# Side-chain substitutions in a minibinder against a Thermococcus protein

The target is a transglutaminase-like domain-containing protein from Thermococcus.

Target sequence: MVDYISGFHDDVCRVILCNNGQRIILYKVPPLAISKYIIPDIANRLVANIKLNDKKGLQKLHRDLLKEICYIPTITIKDNNELHPLNTIGQRCGNCLQISILEASILRGLGFSEREVYVFLLLHKGESVFEASHAVCGVFLEKKEICLENEVIILDPSNLKTCSISLLKLLLTHNIHTFFNDKIAFLVEILK

Starting minibinder: DDDDDDDDDLDGYNFRDGFRRLSRSQARRLRRILDQLYDSIRKNGANSEKTDRLFLQLLSFFM

All structures here are models, and every effect on binding is predicted from them rather than measured.

## 1. Y13Q/F19H

The starting design is the first parent sequence. Its Tyr13 has no lasting target contact, while Phe19, also in a loop, lies against target Leu122, Leu123, His124, Ala132, Ser133, His134 and His174. The mutant is predicted to diminish binding. His19 keeps only target His124, Ala132 and His134, and Gln13 finds no partner. Both substitutions reduce hydrophobic surface, and either could be responsible.

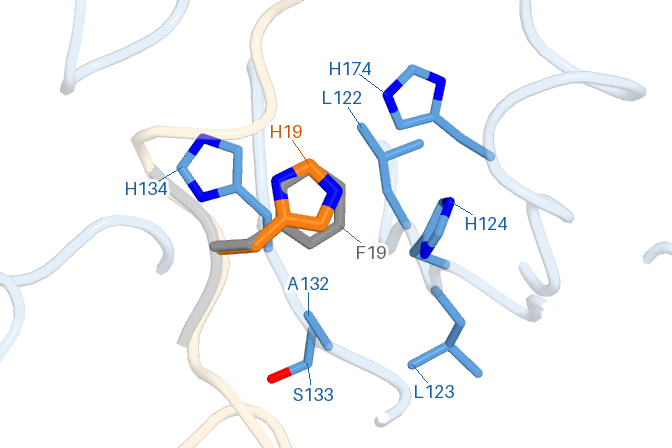
F19H near target Leu122, His124 and His134, with the old side chain gray, the new one orange and target residues blue. Dashes in these pictures mark polar contacts in a single prediction; the description keeps to bonds found in a majority of the models.

## 2. F19R/Y38L/F62Y

Besides Phe19, this mutant replaces Tyr38 in the binder's first helix, which hydrogen-bonds to target His177 and the Val188 backbone, and Phe62 in the second, which rests against target Leu121, Leu122, Leu123, Ser133 and His134. Predicted affinity falls. The binder repositions, leaving Arg19 with only target Ala132. Tyr62 gains a hydrogen bond to the target's Leu122 backbone, but leucine cannot make Tyr38's bonds, a plausible cost.

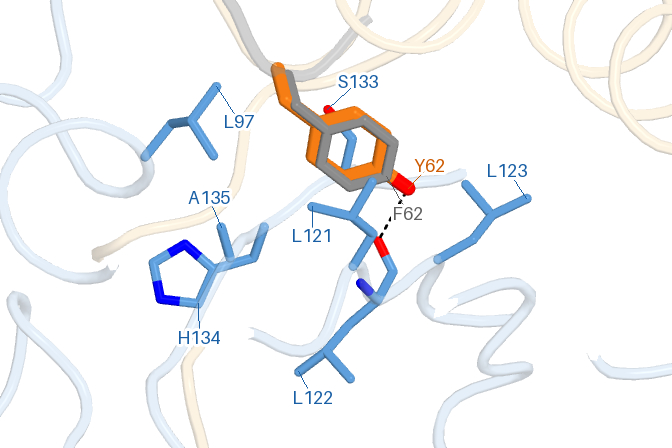
F62Y beside target Leu121, Leu122 and His134.

## 3. D11L/F19V/R42A

Binder Asp11 has no regular partner, Phe19 covers the patch around target His134, and Arg42 forms a salt bridge with target Glu189. Predicted affinity holds about level. The bridge disappears and Val19 reaches only His134, but binder Tyr13 now meets target Ile154, Asp156 and Cys163 in a shifted complex, perhaps compensating.

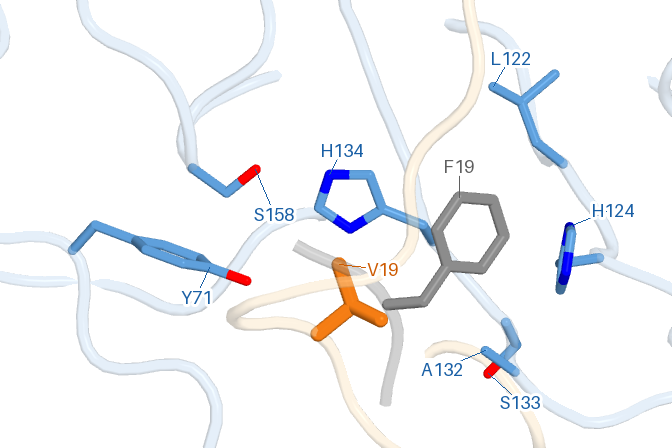
F19V near target Ala132, Ser133 and His134.

## 4. F19R/F62Y/M63L

The substitutions at Phe19 and Phe62 return, joined by one at the binder's terminal Met63, which touches target Ile77 and Asn80 and makes backbone hydrogen bonds to Ile77 and Asn95. The modelled interaction is essentially unchanged. The binder shifts, and Leu63 preserves those bonds while trading target Asn80 for Leu83. Comparison with mutant 2 suggests that losing Tyr38 was costly there, although position 63 also differs.

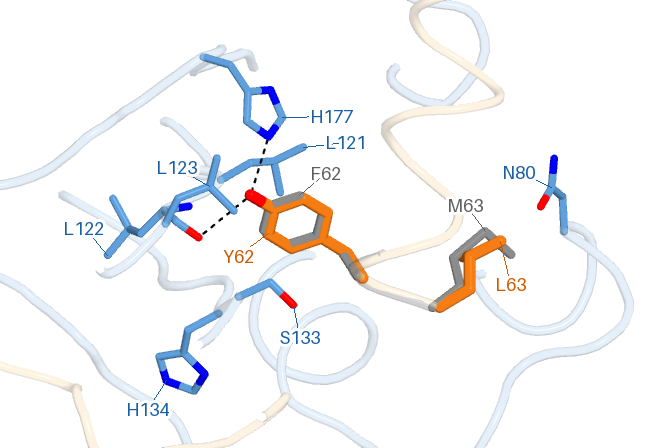
F62Y/M63L with target Asn80, Leu122 and His134.

## 5. L30H/T51V

Leu30, in the binder's first helix, sits against target Leu123 and Phe130; Thr51, in the second, has no persistent contact. This pair is expected to reduce affinity. His30 hydrogen-bonds to target Glu131 and His177 but leaves Phe130, and binder Tyr38 loses its own bond to His177. Val51 merely grazes target Leu187. The new polar bonds probably fail to repay the disturbed hydrophobic packing.

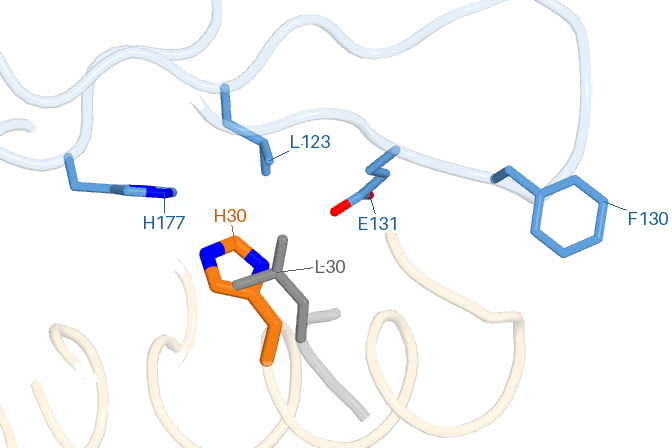
L30H among target Leu123, Phe130, Glu131 and His177.

## 6. L22I/R31L

Binder Leu22 lines target Phe130, Glu131 and Ala132, pairing its backbone with that of Glu131, while Arg31 is unengaged. Little change in binding is predicted. Ile22 keeps the backbone bond and gives up Phe130, which Leu31 picks up, so the exchanges may cancel.

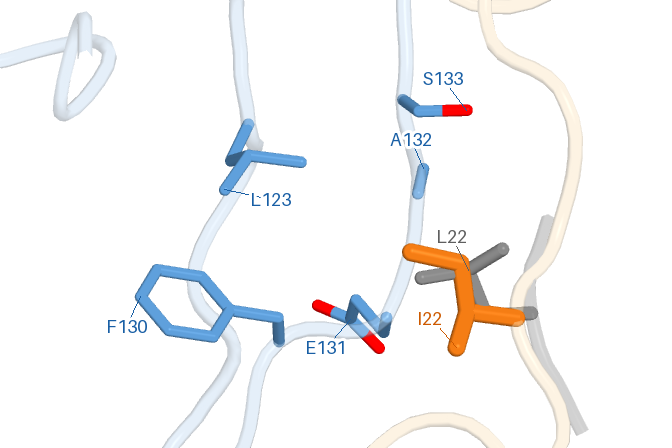
L22I alongside target Phe130, Glu131 and Ala132.

## 7. A27S/L59K

Binder Ala27 only skims target Val129 and Phe130, and Leu59, in the second helix, leans on target Ile34. The modelled interaction gets much weaker. Ser27 hydrogen-bonds to the target's Phe130 backbone and Lys59 to target Asn80, but both Lys59 and binder Phe55 are now out of contact with Ile34. A charge beside this hydrophobic surface is the likelier problem.

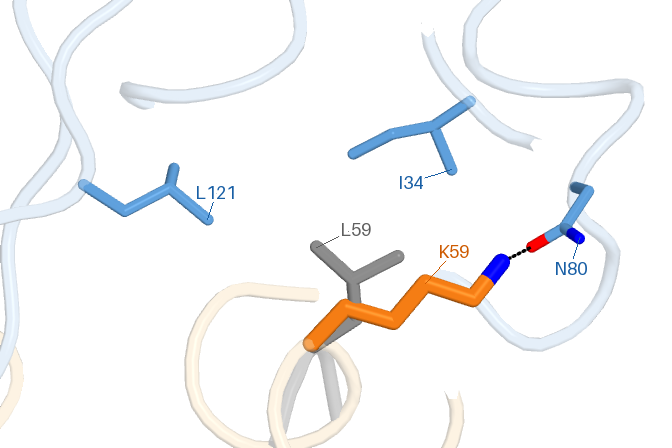
L59K near target Ile34, Asn80 and Leu121.

## 8. R20M/M63L

Arg20, in the binder's loop, hydrogen-bonds to the backbone of target Ile75 and pairs its own backbone with Ser133; Met63 lies against target Ile77 and Asn80. The substitutions are predicted to weaken binding. Met20 keeps the Ser133 pairing and touches target Pro73, but cannot donate the bond to Ile75. Since Leu63 behaves as in mutant 4, where it was tolerated, suspicion falls on the lost arginine.

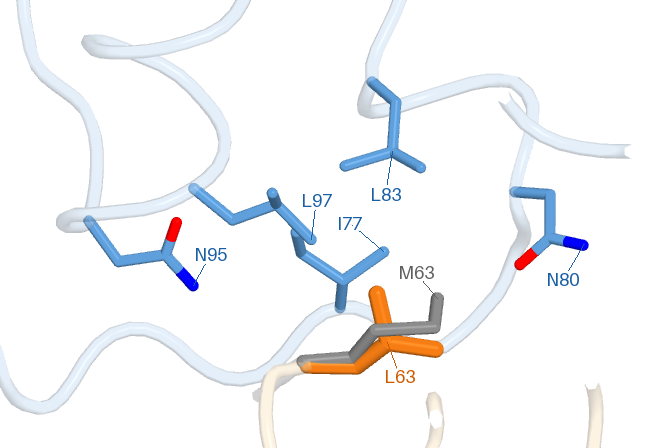
M63L near target Ile77, Asn80 and Leu83.

## 9. R20L/F55W

Arg20, the partner of target Ile75, is replaced along with Phe55, which extends from the binder's second helix to target Leu32, Ile34, Leu121 and Thr178. Predicted affinity drops. Leu20 also lacks the Ile75 bond, and the bulkier Trp55 swaps target Leu121 for Leu187. The result again suggests a role for arginine's hydrogen bond, though tryptophan may contribute.

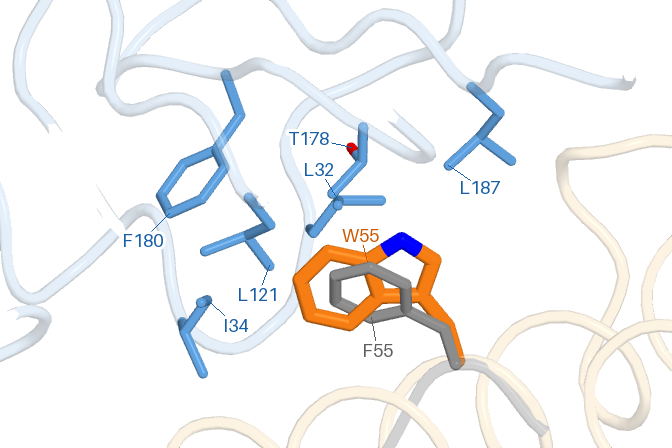
F55W among target Leu32, Ile34, Leu121 and Leu187.

## 10. D17G/L58P

Binder Asp17, in a loop, and Leu58, in the second helix, only brush target Ser158 and His177, respectively. A large loss of affinity is expected. The binder moves, Pro58 loses touch with the target, and binder Phe55 leaves target Ile34 and Thr178. Proline lacks the amide hydrogen a helix needs and probably distorts this one, while Gly17 may loosen the loop.

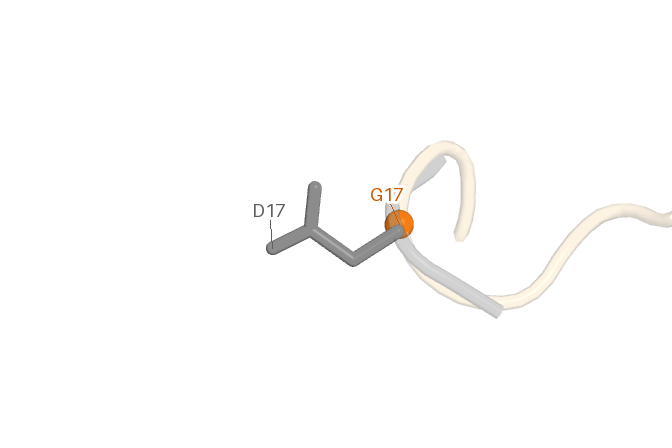
D17G, with no target residue close enough to be drawn.

## 11. I41V/L59A/F62Y

Binder Ile41 contacts target Tyr27 and Leu187, Leu59 contacts target Ile34, and Phe62 occupies the site around target Leu122. Together the substitutions are predicted to boost binding, and this mutant becomes the parent sequence. Val41 retains Tyr27 and Ala59 retains Ile34. Tyr62 bonds to the Leu122 backbone, and binder Tyr13 engages target Ile154, Asp156 and Cys163. The added hydroxyl plausibly helps, but mutants 2 and 4 carried it without a net gain.

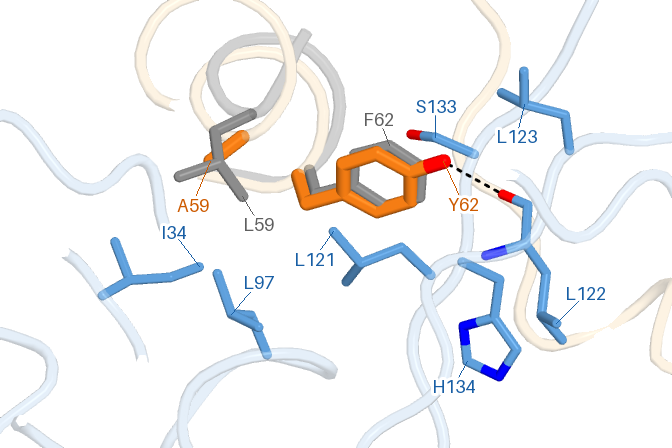
F62Y/L59A with target Ile34, Leu121 and Leu122.

## 12. F19S/R24Y

In the new parent sequence, Phe19 still spans target Leu122 to His124 and Ala132 to His134, while Arg24 lightly touches target Phe130. Predicted affinity hardly moves. Ser19 reaches only His134, and Tyr24 makes no lasting contact. Binder Phe15 takes over target Leu123 and His124, which may explain why the ring at 19 can be spared.

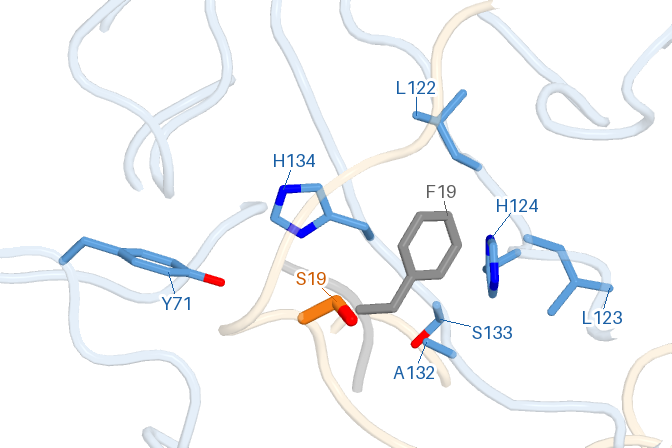
F19S near target Leu123, His124 and His134.

## 13. D17T/R42W

Binder Asp17 grazes target Ser158, while Arg42 now hydrogen-bonds to target Tyr27 as well as pairing with Glu189. The mutant is predicted to weaken binding sharply. No reliable bound arrangement emerges, so contacts cannot explain the result. Alanine was tolerated at 42, which points toward tryptophan's bulk or the loss of Asp17.

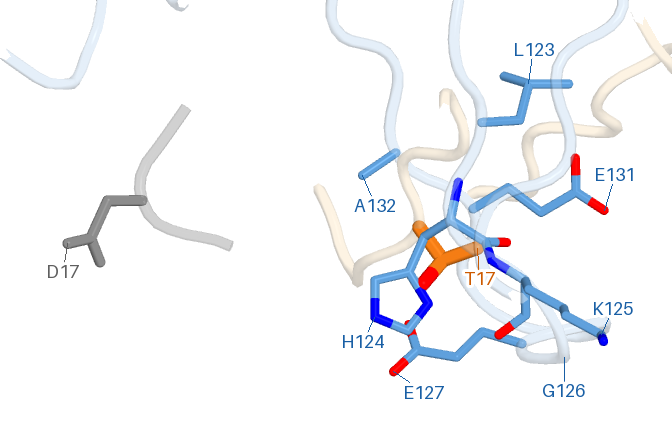
D17T laid onto the parent's pose, near target His124, Lys125 and Glu131.

## 14. Y38R/M63Q

Binder Tyr38 hydrogen-bonds to target His177 and Val188 and lies along Leu187 and Glu189; Met63 holds target Ile77 through side chain and backbone. Predicted affinity falls steeply. In the rearranged complex, Arg38 and Gln63 make only glancing contacts. Two largely hydrophobic anchors have become strongly polar, which probably unseats the binder.

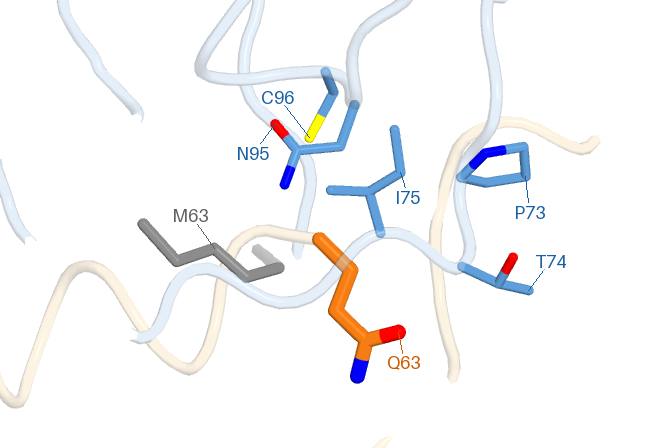
M63Q near target Pro73, Ile75 and Asn95, with the old binder laid onto the new pose.

## 15. F19Y/A46V/Y62R

Binder Phe19 covers target His124 and His134, Ala46 touches target Val29 from a loop, and Tyr62 sits against target Leu121 and Leu122. The modelled interaction becomes far weaker. The model cannot place this binder with confidence, so any reason is tentative. Position 19 has accepted varied residues, making a charge in Tyr62's largely hydrophobic site the leading suspect.

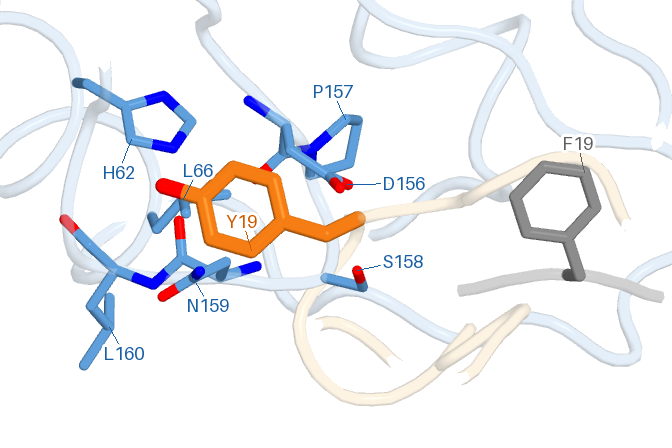
F19Y laid onto the parent's pose, near target Asp156, Pro157 and Ser158.

## 16. F19W/R21P

Binder Phe19 rests on the patch around target His134, and nearby Arg21 skims target Phe130, Glu131 and Ala132. This pair is expected to enhance affinity, and the mutant becomes the parent sequence. Trp19 gives up target Leu123 but reaches His174, while binder Tyr13 adds target Leu170 and His174. Pro21 makes little contact. The larger ring may cover the patch better and proline may stiffen the loop, but their effects cannot be separated.

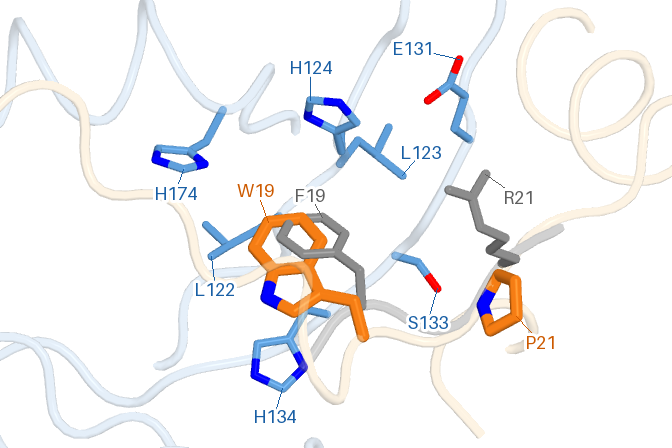
F19W/R21P beside target His124, Glu131, His134 and His174.

## 17. D5W/R16E/A46W

Binder Asp5 touches target Lys56, Arg16 has no settled partner, and Ala46 meets target Val29. These substitutions are predicted to diminish binding. Trp46 adds target Pro30, but neither Trp5 nor Glu16 engages, and binder Leu22, Ala27 and Leu30 all leave target Phe130. That loosening may outweigh the added contact.

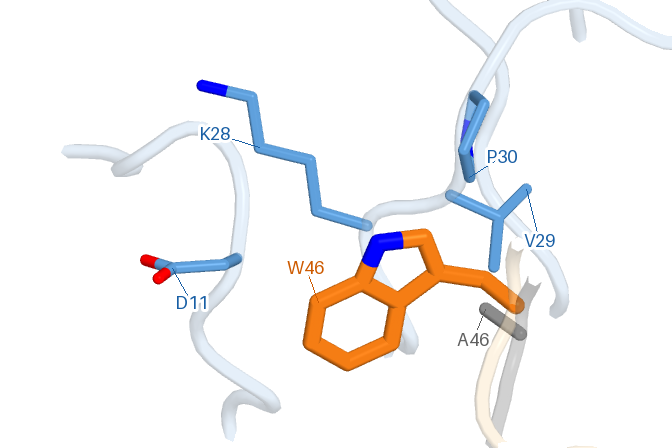
A46W beside target Val29 and Pro30.

## What the target wants

The best design is mutant 16, carrying F19W/R21P/I41V/L59A/F62Y, and its predicted binding is far stronger than that of the starting design.

Final minibinder: DDDDDDDDDLDGYNFRDGWRPLSRSQARRLRRILDQLYDSVRKNGANSEKTDRLFLQLASFYM

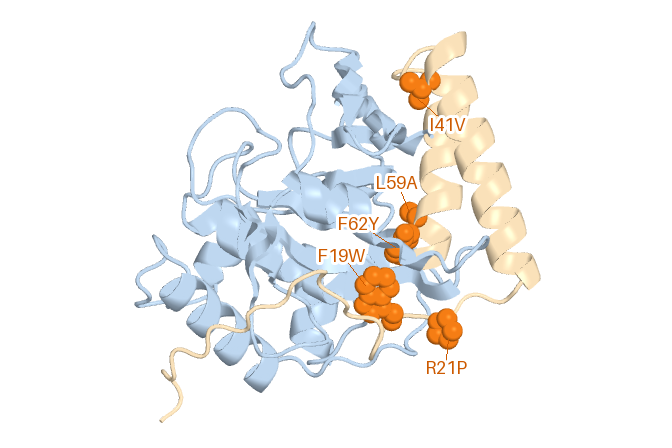
The final complex, with the target pale blue, the binder pale orange and side chains that differ from the start as orange spheres.

The predictions favor aromatic binder residues around target Leu122 and His134: Tyr62, whose hydroxyl reaches the Leu122 backbone, and Trp19 accompanied by Pro21, although position 19 also tolerates small residues. Binder Tyr13 extends this surface toward target Ile154, Asp156 and His174. Elsewhere the models prefer the binder's Arg20 for the target's Ile75 backbone, Tyr38 for Val188, Leu30 for Leu123 and Phe130, Phe55 near Leu32, and methionine or leucine at 63 for Ile77.

They disfavor charged or polar replacements at binder positions 30, 38, 59 and 63, arginine at 62, proline within the second helix and tryptophan at 42 or 46. Asp17 is best left alone, since both mutants lacking it are predicted to bind much more weakly. Every substitution came with others, so these preferences remain inferences.